The binder covers a surface of a Schlafen AlbA-2 domain-containing protein where a charged loop runs beside strands bearing hydrophobic and aromatic side chains. It is a minibinder of 85 residues. Every structure and binding verdict here comes from computation, not experiment.

Target sequence: MNKDELQLIIEEGEGYRIEFKESMTNIDKELVAFANSSGGRIFLGITDDKETKDVKITNKLKSQVQDIANNCQPLIKIILEEYENILIINIREGEDKPYRCSSGFYLRVGPNSAYKFKI

Starting binder: ESFEERVDRHIREKRERGFEVLGKKRVRLDGIPTYLVRMQAPDGRYRAFILPADAPRPVELSSKKATAAAAERFREFFDSFPAVQ

This is the structural model for those sequences.
Amino acid sequence: MNKDELQLIIEEGEGYRIEFKESMTNIDKELVAFANSSGGRIFLGITDDKETKDVKITNKLKSQVQDIANNCQPLIKIILEEYENILIINIREGEDKPYRCSSGFYLRVGPNSAYKFKI
Amino acid sequence: ESFEERVDRHIREKRERGFEVLGKKRVRLDGIPTYLVRMQAPDGRYRAFILPADAPRPVELSSKKATAAAAERFREFFDSFPAVQ
């Protein structure tokens, strides 16, 4: 990841395969939704207004994200990247769908646009 | 072609290819009328199809495994959404 790539992603904005988050809230649901769909990326440290937020990216934070993914059923394979104060969570499309977290099943679905929903 | 006719056509086409329907119900996903259909392919693997009224193409959920655990997850998925009238 470099600055030009990040800027293009921010300019394109959230979509079917891209999610911006300021916090860990509902990260498990997002992981499940991506795994049940075509995969995607979560950018932890970007606001809904496409502004970067100073998120302290620690080994504890990375471990928490990995633990959440591992606790999904089936487990969700992720790859973590860090660029400046943004944690990038890469989720592969799941091979053994459907996936769930403790609160249930989630999908990204919709006509010609990014879409997600919950139970 | 109506939403109901499109769903029926999808099921008919899958059955012609040897799929077995294990369940069908109408639900609402984010307010949108949607059919959930779970099937078993001829190779024994499980599938779920999500057919929203506002999308012409179904979303398919599939597993590479035909295990009892996979079957249960498809049933749990299907049962997680309350049926609607």

The target's loop includes E95, D96, K97, P98 and R100, and its strands present F105, L107, V109, Y115 and F117. At the start, binder residues 61 to 64 lie along that loop. The binder's second helix brings R73, F74, E76 and F77 around target P98 and F105, while binder L29, D30 and I50 meet the strands. Each design mutates the parent, meaning the best design so far, and is compared with it.

## Design 1: V59I+K64R

Q: Will V59I+K64R let the binder engage the target more strongly?

A: Yes, more strongly, the prediction says. In the binder's loop, K64 forms a salt bridge with target E95. R64 keeps it and adds another with target D96, plus a backbone hydrogen bond. Arginine's broad charged group plausibly suits two adjacent acids. I59 makes no steady contact, though its share cannot be separated. This design becomes the parent.

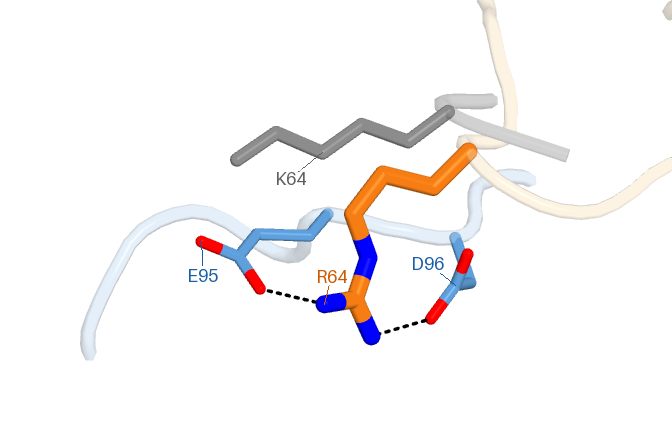
K64R beside target E95 and D96, with the old side chain gray, the new one orange and target residues blue. Each close-up shows one of several predicted models, with close polar atoms joined by dashes; some don't hold up in repeat predictions, and the text doesn't count them.

## Design 2: K65R+R73K

Q: Is binding preserved in the K65R+R73K variant?

A: No, predicted binding is greatly reduced. Binder R73 rests on target P74 and P98 and hydrogen-bonds to the backbone of D96 and P98. Lysine forms a salt bridge with D96 but loses those hydrogen bonds, suggesting that charge alone is insufficient. Binder position 65 also gives up its backbone bond to D96.

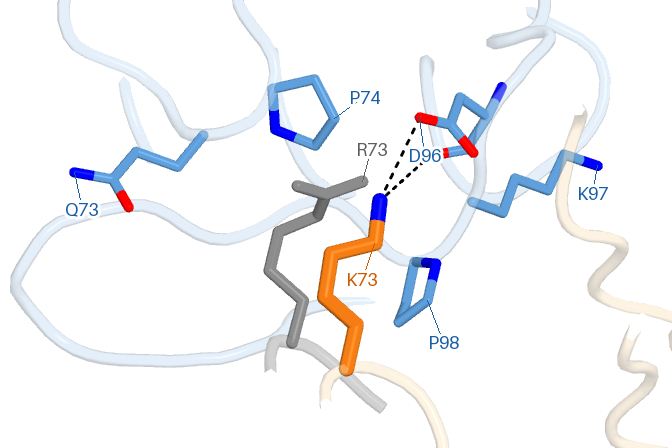
R73K with target P74, D96 and P98.

## Design 3: L61M+F77W

Q: Should L61M+F77W be considered a gain-of-binding variant?

A: No, it is predicted to lose binding. On the binder's fourth strand, M61 trades target L107 for P98. In the helix, F77 lies against target P98 and F105, whereas W77 retains only F105. The larger ring may fit poorly there, and binder S63 and R64 each lose a hydrogen bond to the target loop.

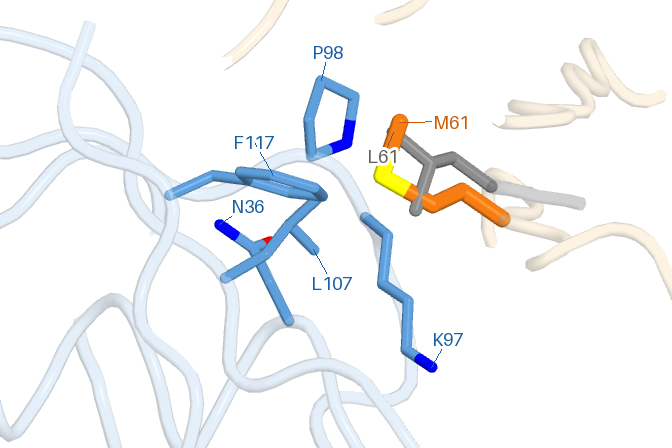
L61M with target K97, P98 and L107.

## Design 4: L29Q+L36S+S62G+K65N

Q: Where does L29Q+L36S+S62G+K65N stand relative to the parent?

A: Far behind in predicted binding. In the parent, L29 touches target F117, the backbones of S62 and K65 bond to the target loop, and L36 has no steady target contact. The variant cannot be placed reliably, so its contacts are unknown. Losing two leucines and adding a flexible glycine might unsettle the binder's strands.

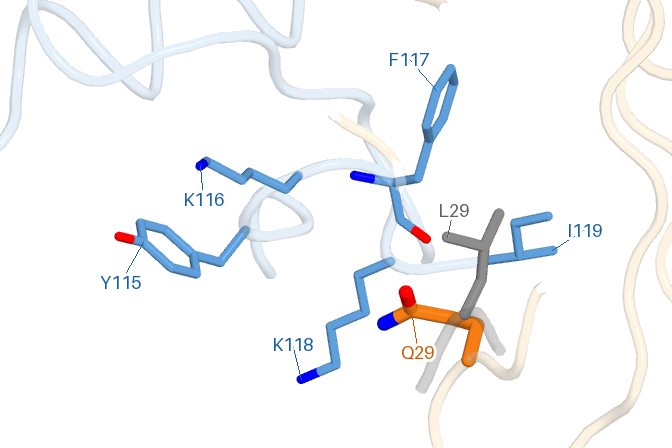
L29Q laid onto the parent's pose, near target Y115 and F117.

## Design 5: L29F+D30W

Q: Does L29F+D30W make the association less stable?

A: Yes, the modelled association is less stable. Binder F29 adds target L107 to its F117 contact, and W30 leans on F117 where D30 only grazed target K118. Meanwhile, binder S63 and K65 lose contacts with target D96. Two adjacent bulky rings may gain packing at the loop's expense.

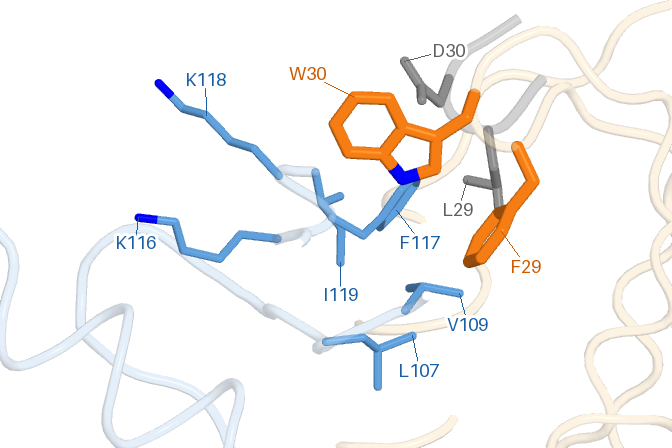
L29F+D30W with target L107, F117 and K118.

## Design 6: F74M+F77I

Q: Will F74M+F77I give the binder a stronger hold?

A: No, a weaker one is predicted. In the binder's helix, M74 keeps target P98 but loses K97, while I77 adds target I119. The binder shifts, and its S62 and R64 lose their backbone pairing with the target loop. The two rings may help seat the binder so that these bonds can form.

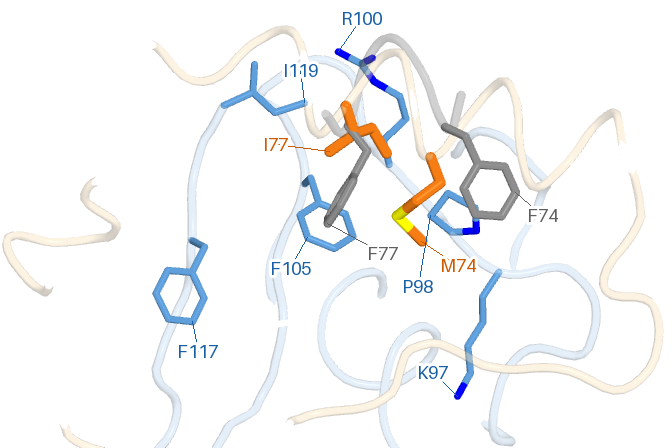
F74M+F77I with target K97, P98, F105 and I119.

## Design 7: I50A+F77M

Q: Does binding survive I50A+F77M intact?

A: No, computed binding is reduced. M77 touches target P98 and F105 as phenylalanine did, while position 50, on the binder's third strand, exchanges target L107 for F117. New contacts appear elsewhere, but binder S62 loses its backbone bond to target K97. Trimming these side chains may alter how the binder sits.

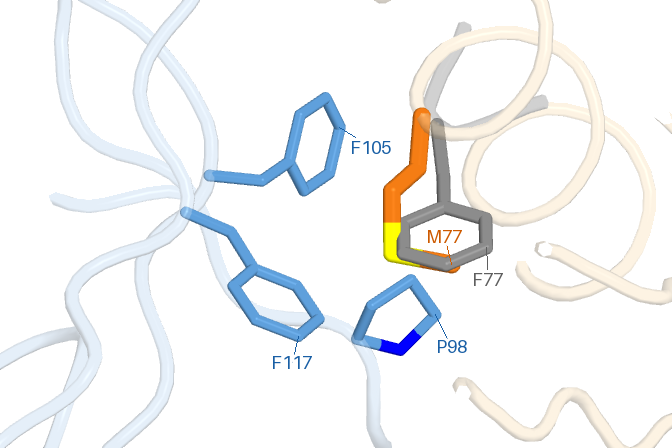
F77M with target P98, F105 and F117.

## Design 8: D30N+S63A+R73H+F77M

Q: Does D30N+S63A+R73H+F77M count as a gain of binding?

A: No, a large loss is predicted. Binder H73 still touches target P74 and P98, but this shorter side chain lacks arginine's hydrogen bonds to the target backbone. M77 loses P98, and N30 only brushes the target. A63 swaps its D96 contacts for a backbone bond to target K97, apparently too little to compensate.

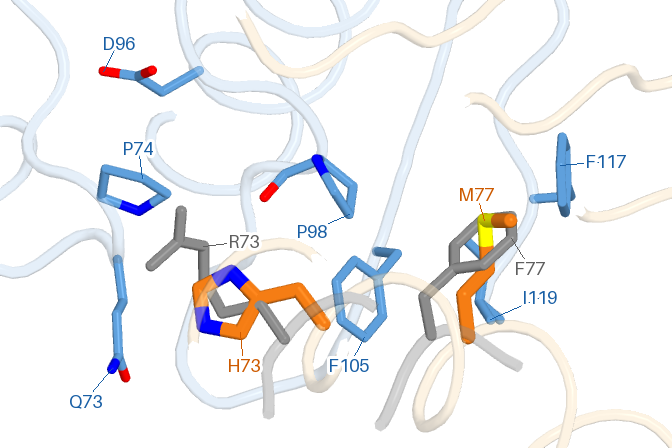
R73H+F77M with target P74, D96, P98 and F105.

## Design 9: I50L+I59D+E76G+F77N

Q: Where would you place I50L+I59D+E76G+F77N against the parent?

A: Far behind, by prediction. No dependable bound arrangement emerges, so we can only reason from the parent. Glycine cannot supply E76's salt bridge to target R100, and asparagine is a poor substitute for F77's ring against target P98 and F105. The two strand mutations may also contribute.

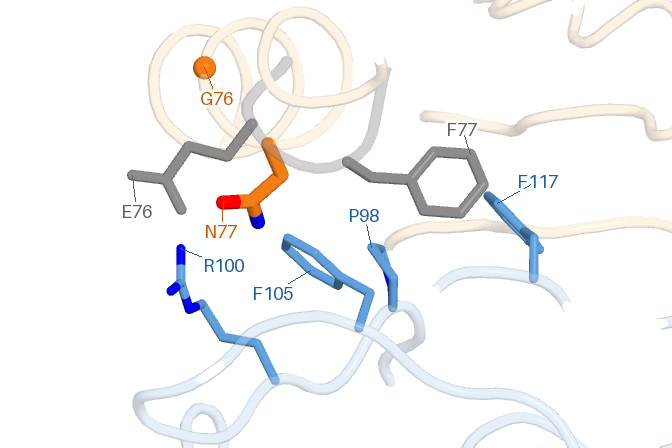
E76G+F77N laid onto the parent's pose, near target P98, R100 and F105.

## Design 10: I59A+F77L

Q: Does I59A+F77L destabilize the association?

A: Yes, it is expected to be much less stable. Yet binder L77 keeps target P98 and F105 and adds I119, while A59 grazes target L107. These local contacts do not explain the drop. The cost may be indirect, since binder S63 and R64 each lose a hydrogen bond to the target loop.

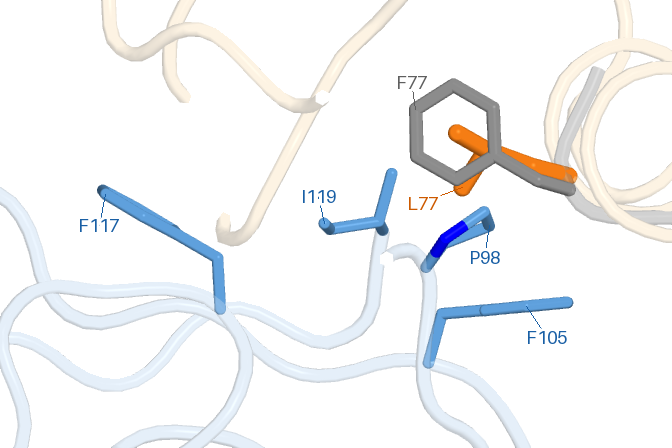
F77L with target P98, F105 and I119.

## Design 11: E16A+D30Q+K65R+F74H

Q: Will E16A+D30Q+K65R+F74H engage the target more strongly?

A: Yes, more strongly as modelled. Binder H74 keeps a ring on target P98 and hydrogen-bonds to the K97 backbone, which phenylalanine's side chain cannot do. Q30 settles against target Y115, R65 largely lets go of target D96, and A16 stays off the interface. Binder S63 switches from D96 to the K97 backbone, and R73 gains a salt bridge with D96. Better polar matching may be responsible, but no mutation is isolated. All four pass into the new parent.

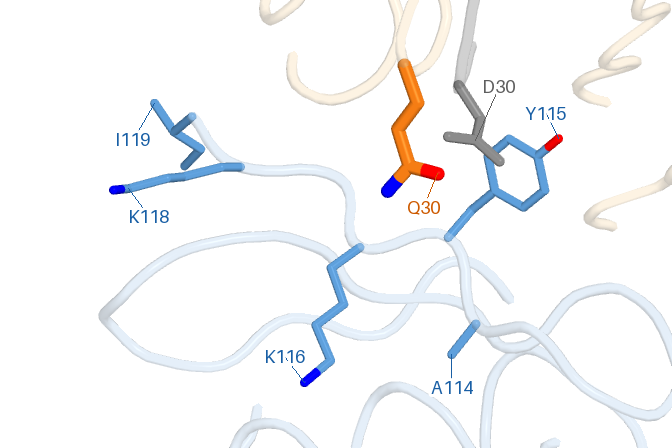
D30Q with target Y115, K116 and K118.

## Design 12: E60D+E76A

Q: Is binding preserved with E60D+E76A?

A: No, it falls sharply in the prediction. Binder E76 pairs with target R100 and rests against F105, and alanine does neither. Binder E60 only skimmed target K97 before being shortened, so position 76 is the likelier cause.

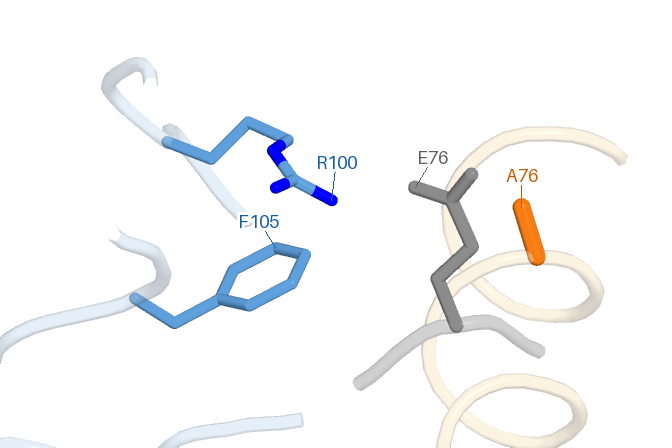
E76A with target R100 and F105.

## Design 13: L29M+R73K

Q: Should we call L29M+R73K a gain-of-binding variant?

A: No, it loses heavily in computed binding. Binder M29 slips off target F117. K73 still touches target P74 but loses the D96 salt bridge and both hydrogen bonds to the target backbone. As in design 2, lysine's single amino group seems unable to replace arginine's several hydrogen-bond donors.

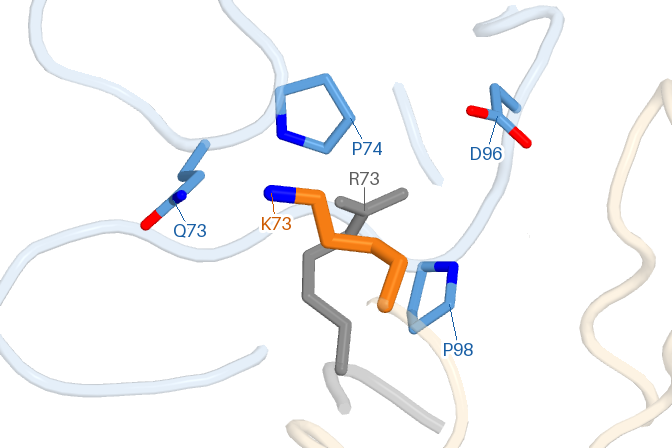
R73K beside target P74, D96 and P98.

## Design 14: L61N+A70D

Q: How does L61N+A70D compare with the parent?

A: It is predicted to trail far behind. Polar N61 keeps target K97 but loses the hydrophobic contact with target L107. In the binder's helix, D70 puts a negative charge close to target D96. Repulsion and lost packing probably outweigh the contacts gained by binder Q30, I50 and P52.

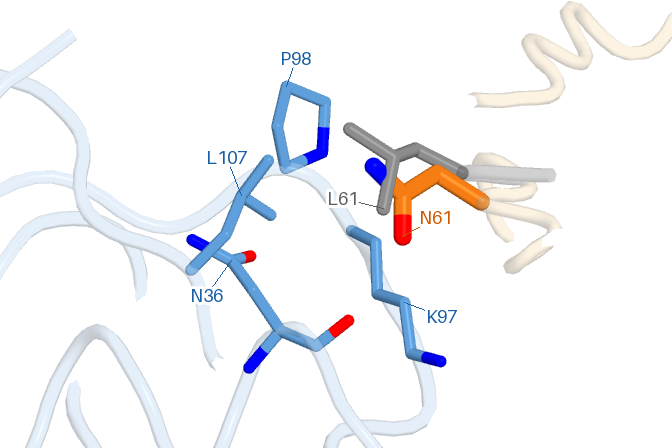
L61N with target K97, P98 and L107.

## Design 15: L29E+D54E+S62L+E76M

Q: Does L29E+D54E+S62L+E76M make the complex less stable?

A: Yes, predicted stability drops. Binder M76 lies against target R100 and F105 but cannot form the salt bridge, the likeliest cost. E29 still meets target F117, though a charge suits that ring less well. E54 has no steady contact, and L62 keeps its bond to target K97, which uses only backbone atoms.

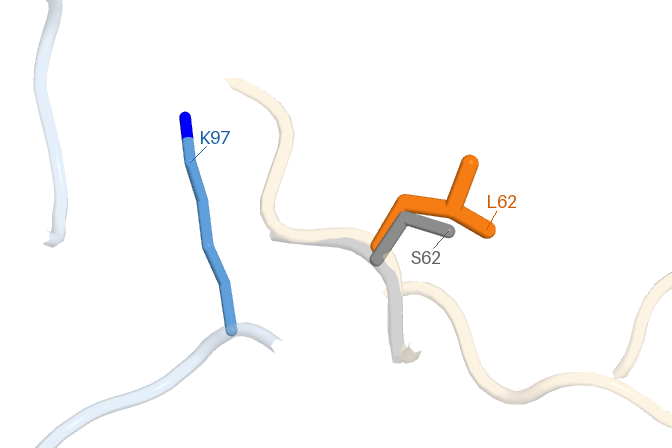
S62L with target K97.

## Design 16: L29Q+L61Y

Q: Will L29Q+L61Y strengthen the binder's engagement?

A: No, it is computed to be weaker. Binder Q29 keeps target F117, adds Y115 and bonds to the K116 backbone. Y61 gains target N36 and P98 but leaves L107, and binder S63 loses its backbone bond to target K97. Tyrosine may fit this spot beside the loop less well than leucine.

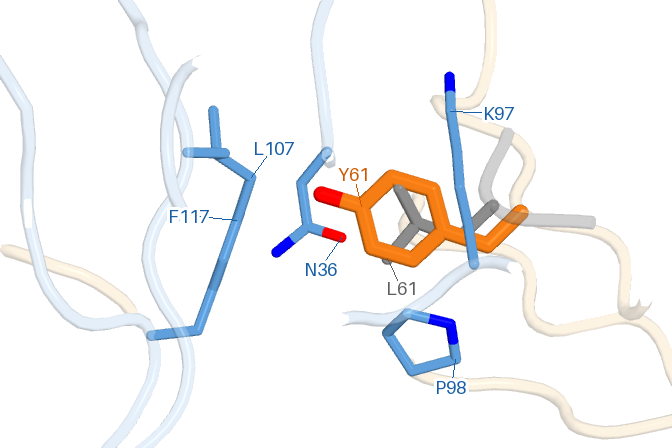
L61Y with target N36, K97, P98 and L107.

## Design 17: L29F+E72K

Q: Is binding preserved in the L29F+E72K variant?

A: Preserved and improved, according to the prediction. Where binder L29 touched only target F117, F29 spans L107, V109 and F117. Position 72 has no steady contact before or after, so broader hydrophobic packing is the likelier explanation. L29F also appeared in the weaker design 5, with D30W and an earlier parent, so context seems to matter. Both mutations are carried forward.

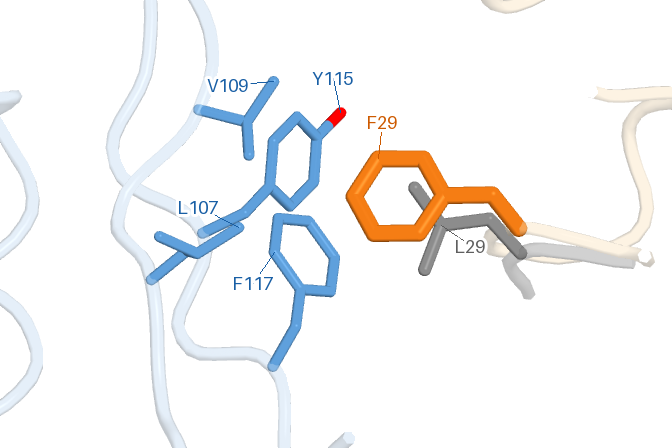
L29F with target L107, V109 and F117.

## Design 18: Q30W+L61F+A70I+F77Q

Q: Is Q30W+L61F+A70I+F77Q a gain-of-binding variant?

A: No, it suffers a large predicted loss. Its placement is too uncertain to yield contacts. In the parent, F77 covers target P98, F105 and I119, a nonpolar patch unlikely to suit glutamine. Larger side chains at binder positions 30, 61 and 70 could also crowd the interface.

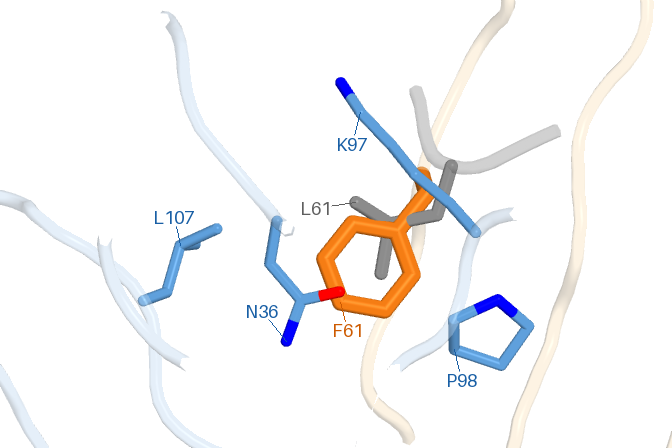
L61F laid onto the parent's pose, near target K97, P98 and L107.

## What the target wants

The best design is design 17, far ahead of the start in predicted binding and with a confidently modelled interface. It carries E16A+L29F+D30Q+V59I+K64R+K65R+E72K+F74H.

Final binder: ESFEERVDRHIREKRARGFEVLGKKRVRFQGIPTYLVRMQAPDGRYRAFILPADAPRPIELSSRRATAAAAKRHREFFDSFPAVQ

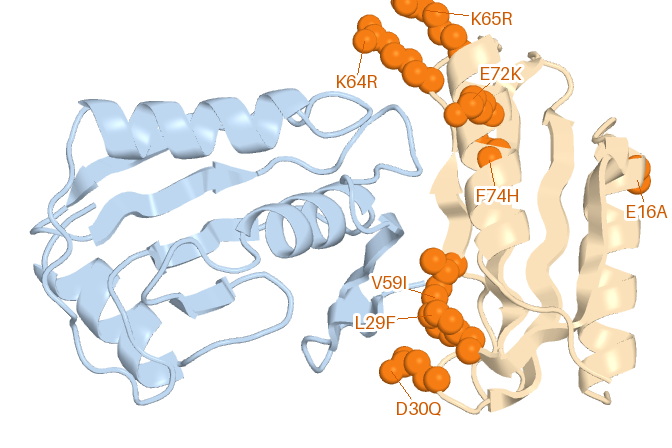
The final complex, with the target pale blue, the binder pale orange and side chains that differ from the start as orange spheres.

Since every design changes several residues, preferences at single positions are inferences. Along the target's loop, the predictions favor precise polar partners. Arginine at binder position 64 meets target E95 and D96, and arginine at 73 reaches both D96 and the loop's backbone. Histidine at 74 offers a ring to target P98 and a hydrogen bond to K97, while glutamate at 76 pairs with target R100. Binder positions 62 and 63 contribute through backbone bonds to K97.

Over the hydrophobic surface, the predictions favor phenylalanine at binder position 77 against target P98, F105 and I119, and leucine at 61 against target K97 and L107. Every design replacing either fares worse, even with another hydrophobic residue. Phenylalanine at binder position 29 is favored across target L107, V109 and F117, at least with glutamine beside it at 30.

The predictions argue against lysine or histidine at binder position 73, removing the acid at 76, placing an acid at 70 near target D96, and tryptophan at 30. They also disfavor extra packing that costs the binder its backbone bonds to the target's loop.